Interviewer: What is the target?

Designer: It is subunit 5 of bacterial formate hydrogenlyase, possibly just one domain of it. The site spans strands, a helix and a long stretch of loop. Every structure and binding effect here comes from computation, with nothing measured.

Interviewer: The target sequence is: MTQNIVDKIKESLGDKIIEIKTPADRRVFFTVSADNLLKVIEILGNDFGFRHLSTITGIDTVKNFEILYHFAISQVSLTIRVIISRENPEIPSICRLIPGAVLYEREIQDLLGITVKNIPDPRPIVLPDDWPSGNYPLRKDWNYEPPEEKIPGEKK

The starting design, a helical minibinder of 68 residues, is: SAEQLARILKPLIKHIAALEEVGTKDDYRHTLKVIEYLEEYFKDEQEDEEVKELFKKIYSLLEEALNN

Backbone model:
Amino acid sequence: MTQNIVDKIKESLGDKIIEIKTPADRRVFFTVSADNLLKVIEILGNDFGFRHLSTITGIDTVKNFEILYHFAISQVSLTIRVIISRENPEIPSICRLIPGAVLYEREIQDLLGITVKNIPDPRPIVLPDDWPSGNYPLRKDWNYEPPEEKIPGEKK
Amino acid sequence: SAEQLARILKPLIKHIAALEEVGTKDDYRHTLKVIEYLEEYFKDEQEDEEVKELFKKIYSLLEEALNN
Repeated sequence: MTQNIVDKIKESLGDKIIEIKTPADRRVFFTVSADNLLKVIEILGNDFGFRHLSTITGIDTVKNFEILYHFAISQVSLTIRVIISRENPEIPSICRLIPGAVLYEREIQDLLGITVKNIPDPRPIVLPDDWPSGNYPLRKDWNYEPPEEKIPGEKK
Repeated sequence: SAEQLARILKPLIKHIAALEEVGTKDDYRHTLKVIEYLEEYFKDEQEDEEVKELFKKIYSLLEEALNN
């Protein structure tokens, strides 16, 4: 099952795949460039029926950011992995192809400070309204002190 | 608000799950720092039953990951 679908996707994506990892049985990662992201998502939807995005997660690897687009099918976890520059962290919105992705895209903007280009609704979603601007808690260089009105352990 | 805290904690649970496949122990340690900060930031919201369960799940996941 896993090998058959993986082989078919691999054939379809061709040279758009930079790297393949199978970290576990029934779990597969395809690394693609940001420039190819929309085309890859389009192929997955049109040719394989993968339109159900489970979530988007982002990871600060110190050198780069990695954006993971998680698709769940029955018994297979398929992740599209995109590596982007930490210094100019931009990635195109996939909402044209998967409208429900907007909330997940807003999450990575809030938590990592990644710019999702052409996102239909860029409003903050997860962080409190009084969270200091420019502070992204999932970045590994985040050394944030609490807001001046709340100090950990000092208020009753 | 408790609702706002739950709204932050749910994506963080998803983040922790993603780290099982691609993360290092440093990723888990950083996530723990974030969770501890949020616990203090929202210390007045700890009575909510959903918030309690979300923190319990998060700490269980992080403890398991860091003790491997």

How do they meet?

Designer: The binder's first helix runs from the target's Pro128 past Glu107 to the strands bearing Thr57 and Phe29. Its second helix follows the target loop containing Trp131, Lys140 and Trp142. Each candidate is built on the best design so far, the template, and compared with it.

Interviewer: What happens with Q4L, A18I and D27S?

Designer: Predicted binding is reduced. The binder's Leu4 still touches the target's Pro128, and Ile18 reaches beyond target Thr57 to Leu68 and His70. Binder Ser27, however, offers only a hydrogen bond to the target's Lys140, where aspartate made a salt bridge. Losing that charge pair may outweigh the added contact.

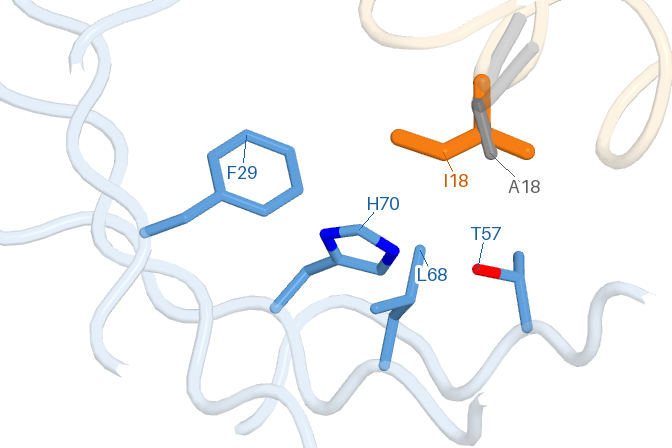
A18I is shown near the target's Thr57, Leu68 and His70, with the old side chain gray, the new one orange and target residues blue. Dashes in these pictures mark polar contacts in a single prediction; the text counts only contacts that most of the models share.

Interviewer: And R7F with H30E?

Designer: This candidate ranks far worse, and its position on the target is uncertain. In the template, binder Arg7 hydrogen-bonds to the backbone of target Ile125, and binder His30 to the backbone of target Pro137 and Arg139. Neither phenylalanine nor charged glutamate can donate a side-chain hydrogen bond, which could explain the result.

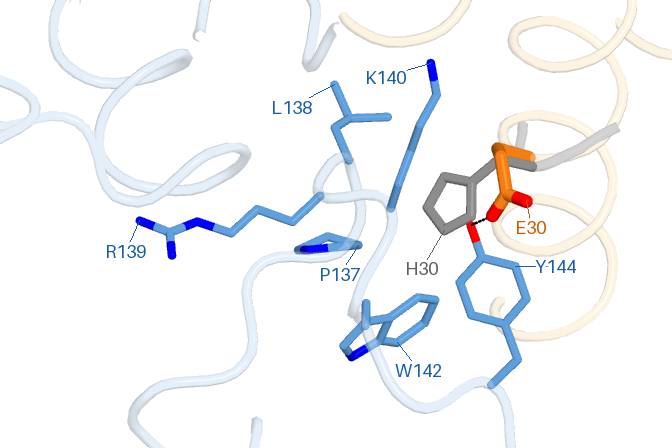
H30E is shown beside the target's Pro137, Leu138, Arg139 and Lys140.

Interviewer: How about R7V, A18Y and L38M?

Designer: Predicted binding is essentially unchanged, so the template stays. Binder Val7 gives up the backbone hydrogen bond and leans against the target's Val126. Binder Tyr18 adds contact with target Thr55 and His70, and binder Met38 with target Pro137. The binder's His15 also loses its bond to target Gly58. Extra surface contact may roughly offset the lost polar interactions.

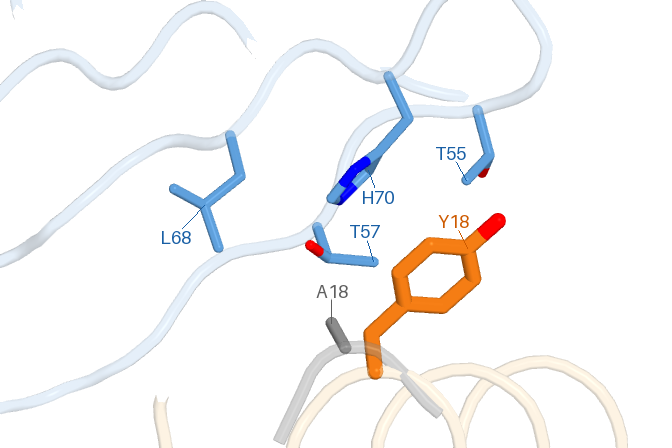
A18Y is shown with the target's Thr55, Thr57, Leu68 and His70.

Interviewer: What do L19Y, H30E and Y37V do?

Designer: They are computed to be strongly unfavorable, and the binder shifts. Its Tyr19 touches the target's Ile59, as leucine did. Its Glu30 loses histidine's backbone bonds and meets only target Lys140. Its Val37 keeps target Trp142 and Tyr144 but loses Trp131, Glu145 and Pro146. The second helix appears to lose its hold, though no substitution can be blamed alone.

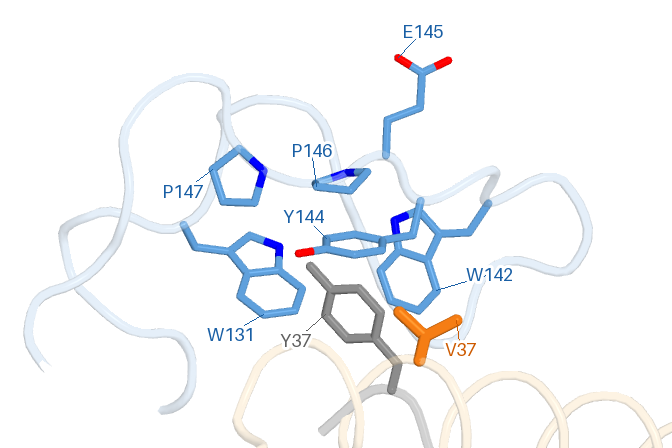
Y37V is shown among the target's Trp131, Trp142, Tyr144 and Pro146.

Interviewer: Suppose the substitutions are H15T, Y37M and F42A.

Designer: The design is predicted to bind far more weakly, with no reliable placement. Three rings disappear from the binder: His15, which lay against the target's Ile59 and Leu138; Tyr37, by target Trp131 and Trp142; and Phe42, on target Pro128. The replacements probably cover too little of that nonpolar surface.

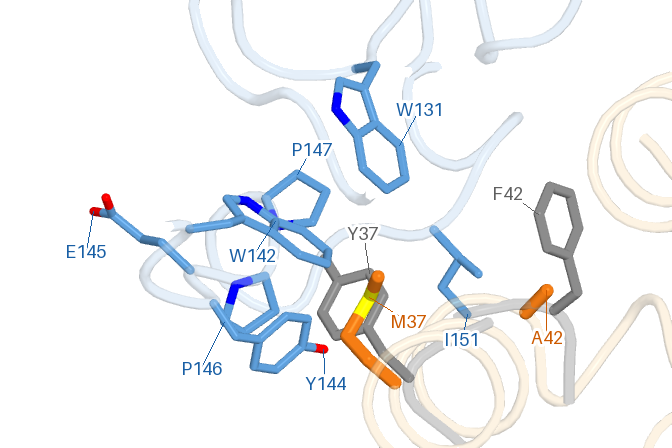
Y37M and F42A are shown with target residues including Trp131, Trp142 and Tyr144.

Interviewer: What about I8F, K14R and K56Q?

Designer: Predicted binding is improved, and this becomes the template. The binder's Ile8 touched only target Val126 and Pro128, whereas Phe8 also reaches Leu111, Leu127, Trp131 and Pro137, a hydrophobic pocket suited to a ring. Binder Lys14 simply rested against target Thr55. Arg14 hydrogen-bonds to it, lies against the target's Tyr104 and forms a salt bridge with its Glu107. Binder position 56 makes no lasting contact, so the other two are the likelier contributors.

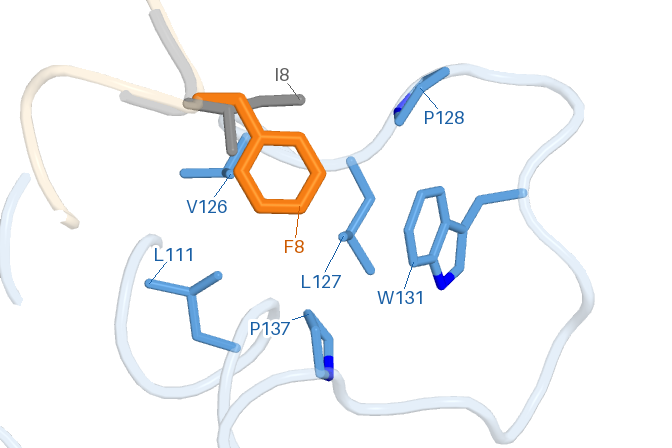
I8F is shown among the target's Leu111, Val126, Leu127, Pro128, Trp131 and Pro137.

Interviewer: How does R7V fare alongside F42L?

Designer: That candidate ranks worse. Binder Val7 loses the bond to the target's Ile125 backbone and only grazes that loop, while binder Leu42 falls out of contact with target Pro128. R7V also appeared in a neutral candidate, so the missing ring may matter, or valine may have lacked compensation here.

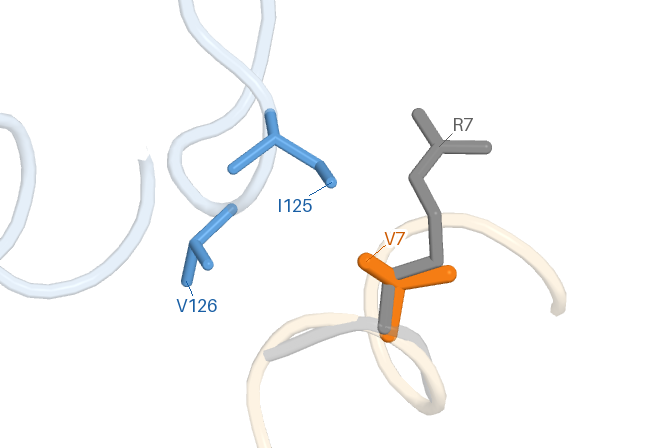
R7V is shown next to the target's Ile125 and Val126.

Interviewer: And H15F, E21Q and E40R?

Designer: The ranking hardly moves, and none is kept. Binder Phe15 cannot make histidine's bond to the target's Gly58 backbone, but keeps Leu138 and adds Thr57. Binder Gln21 forfeits the salt bridge to target Arg27, while binder Arg40 newly touches target Pro146. Gains and losses may cancel.

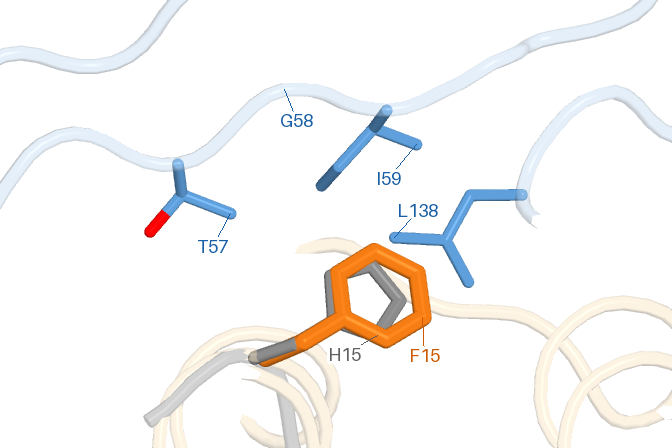
H15F is shown with the target's Thr57, Gly58, Ile59 and Leu138.

Interviewer: Where do Q4I, Y37M and L38F lead?

Designer: To weaker predicted binding. Binder Ile4 lacks the hydrogen bond that Gln4 makes to the target's Val126 backbone in this template. Binder Met37 loses target Trp131 and a hydrogen bond to Tyr144. Binder Phe38 adds target Pro137, but the binder's Phe8 loses target Val126, Pro128 and Trp131, so the two rings may be competing for space.

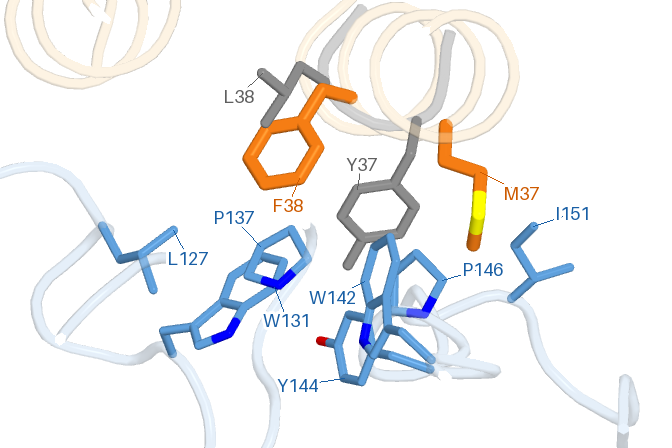
Y37M and L38F are shown near the target's Trp131, Pro137, Trp142 and Tyr144.

Interviewer: What comes of F8H, V34I and F42Y?

Designer: Predicted binding is sharply reduced. Binder His8 gains a hydrogen bond to the target's Val126 backbone but loses Leu111, Trp131 and Pro137, and the binder's Arg7 lets go of target Ile125. Binder Ile34 adds target Leu138, and binder Tyr42 stays on target Pro128. A polar ring in a hydrophobic pocket is the most plausible cause.

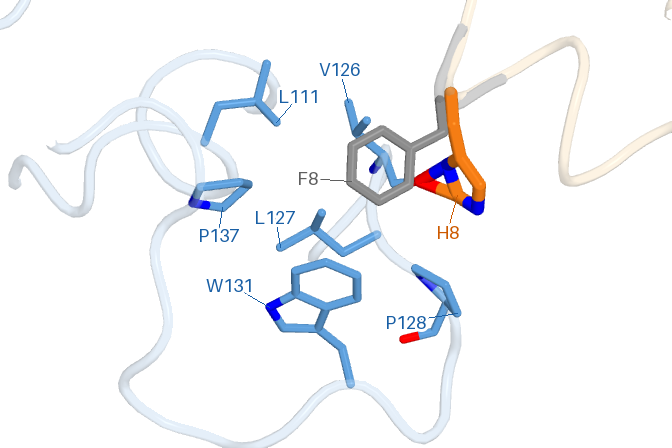
F8H is shown amid the target's Leu111, Val126, Trp131 and Pro137.

Interviewer: Take D27Q, H30F and Y37I.

Designer: Together they rank much worse. Binder Gln27 loses the salt bridge to the target's Lys140. Binder Phe30 still lies along that loop but cannot hydrogen-bond to its backbone. Binder Ile37 loses target Trp131 and the bond to Tyr144. Nonpolar contact alone seems a poor replacement for these polar interactions.

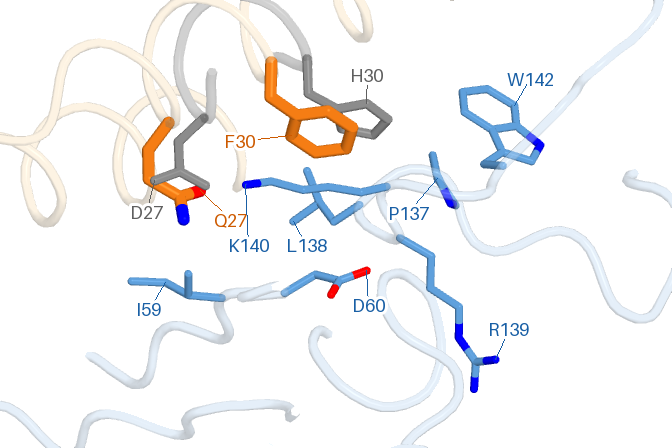
H30F and D27Q are shown near the target's Asp60, Pro137, Arg139 and Lys140.

Interviewer: What is the effect of P11V, H15Y and E36D?

Designer: The candidate is predicted to bind more tightly and takes over as the template. Binder Val11 touches the target's Glu107 just as proline did, but restores a backbone NH that may steady the helix. Binder Tyr15 trades the bond to target Gly58 for contact with Thr57 and keeps Leu138. Binder Asp36 stays off the target. Phenylalanine at 15 made the same trade in a neutral candidate, and the binder's Phe8 loses some contact here, so the contacts don't fully explain the gain.

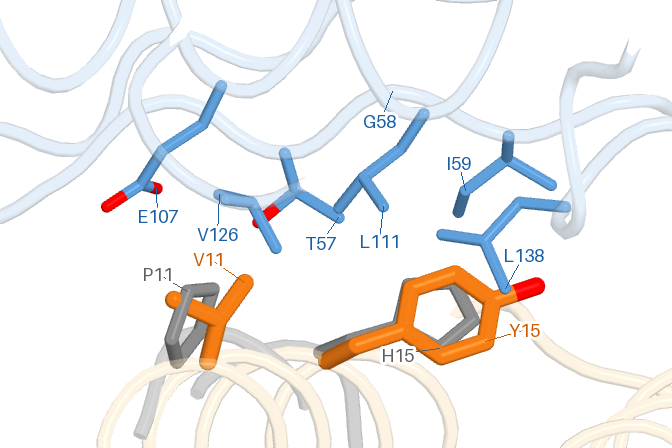
H15Y and P11V are shown with the target's Thr57, Gly58, Glu107 and Leu138.

Interviewer: And A18V with N68Q?

Designer: The pair is computed to be favorable and joins the template. Binder Val18 keeps alanine's contact with the target's Thr57 and adds His70, although binder Val22 slips off target Ile59. Binder position 68 has no consistent contact before or after. A slightly better fit against the strands is plausible, but isoleucine and tyrosine at 18 also reached His70 in candidates that, with other substitutions, did not improve.

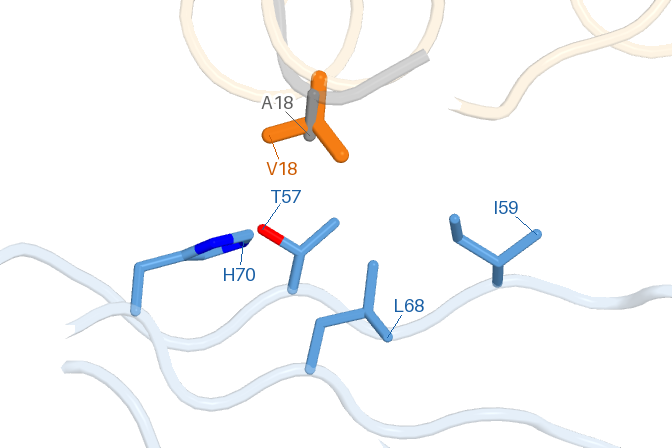
A18V is shown beside the target's Thr57, Ile59, Leu68 and His70.

Interviewer: What do E40V and Y41F bring?

Designer: Predicted binding stays about level, so the template holds. Binder Val40 meets the target's Pro147 and Pro152, where glutamate had no stable contact. Binder Phe41 remains against target Pro128 and Trp131, but loses Pro147 and, lacking the hydroxyl, the hydrogen bond to Asp130.

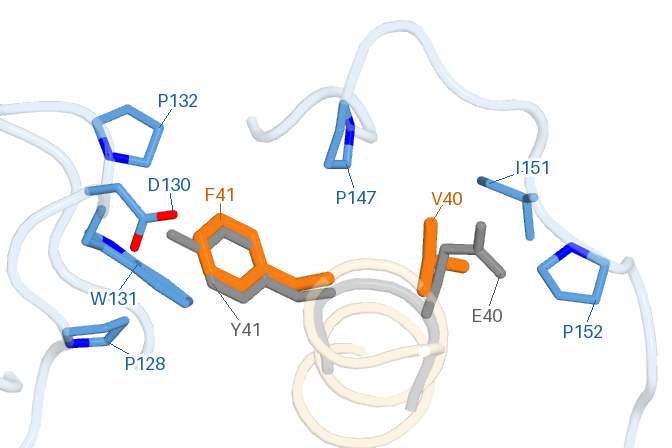
Y41F and E40V are shown with the target's Asp130, Trp131, Pro147 and Pro152.

Interviewer: How do D27N and V34I compare?

Designer: That design is predicted to bind worse. Binder Asn27 resembles aspartate in shape but is uncharged, and only brushes the target's Lys140. The binder's Asp26 takes up the salt bridge, perhaps less effectively. Binder Ile34 adds target Leu138, while binder Tyr37 loses target Pro146. Either the lost charge or crowding at 34 could be responsible.

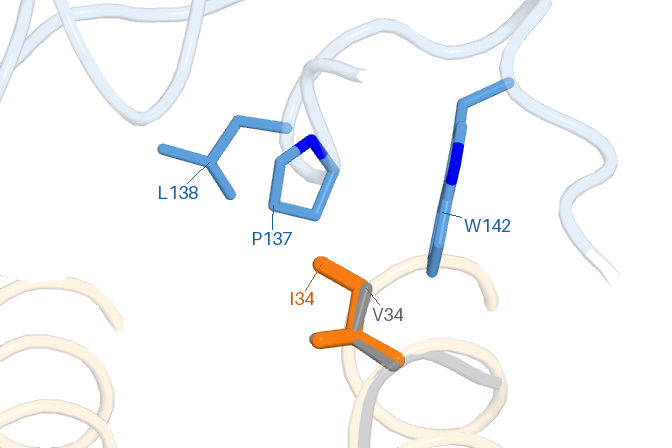
V34I is shown against the target's Pro137, Leu138 and Trp142.

Interviewer: And Y41F with K43R?

Designer: It ranks about the same and is not adopted. Binder Phe41 again loses the hydrogen bond to the target's Asp130. Binder Arg43 scarcely reaches target Lys150, whose backbone the lysine bonded to. Neither bond seems to contribute much.

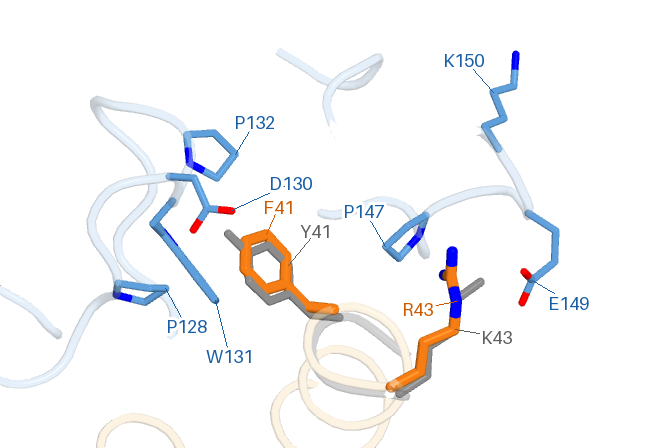
Y41F and K43R are shown near the target's Asp130, Trp131 and Lys150.

Interviewer: Which design comes out best overall?

Designer: The one carrying I8F, P11V, K14R, H15Y, A18V, E36D, K56Q and N68Q. It ranks far better than the start, and its interface is predicted with confidence.

Its sequence is: SAEQLARFLKVLIRYIAVLEEVGTKDDYRHTLKVIDYLEEYFKDEQEDEEVKELFQKIYSLLEEALNQ

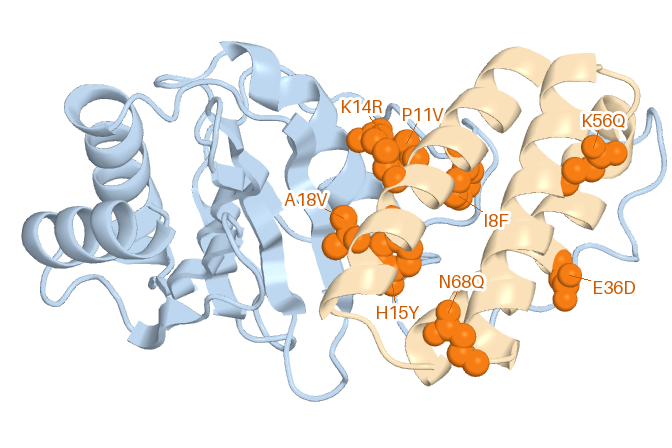
The final complex is shown with the target pale blue, the binder pale orange and side chains that differ from the start as orange spheres.

Interviewer: So what does this target want from a binder?

Designer: Substitutions came in groups, so single positions are inferences. On the binder's first helix, the predictions favor phenylalanine at 8 for the target's pocket around Leu111 and Trp131, arginine at 14 for target Thr55 and Glu107, and a ring at 15 against target Leu138. The best design also has valine at 11 and 18, and keeps Arg7 for the target's Ile125 backbone.

On the second helix, they favor aspartate at 27 opposite target Lys140, histidine at 30 for the backbone of target Pro137 and Arg139, tyrosine at 37 by target Trp131 and Trp142, and phenylalanine at 42 on target Pro128. Position 41 accepts tyrosine or phenylalanine. They argue against a polar ring at 8, losing the charge at 27 or the hydrogen-bond donor at 30, isoleucine at 34, and nonaromatic side chains at 37 or 42.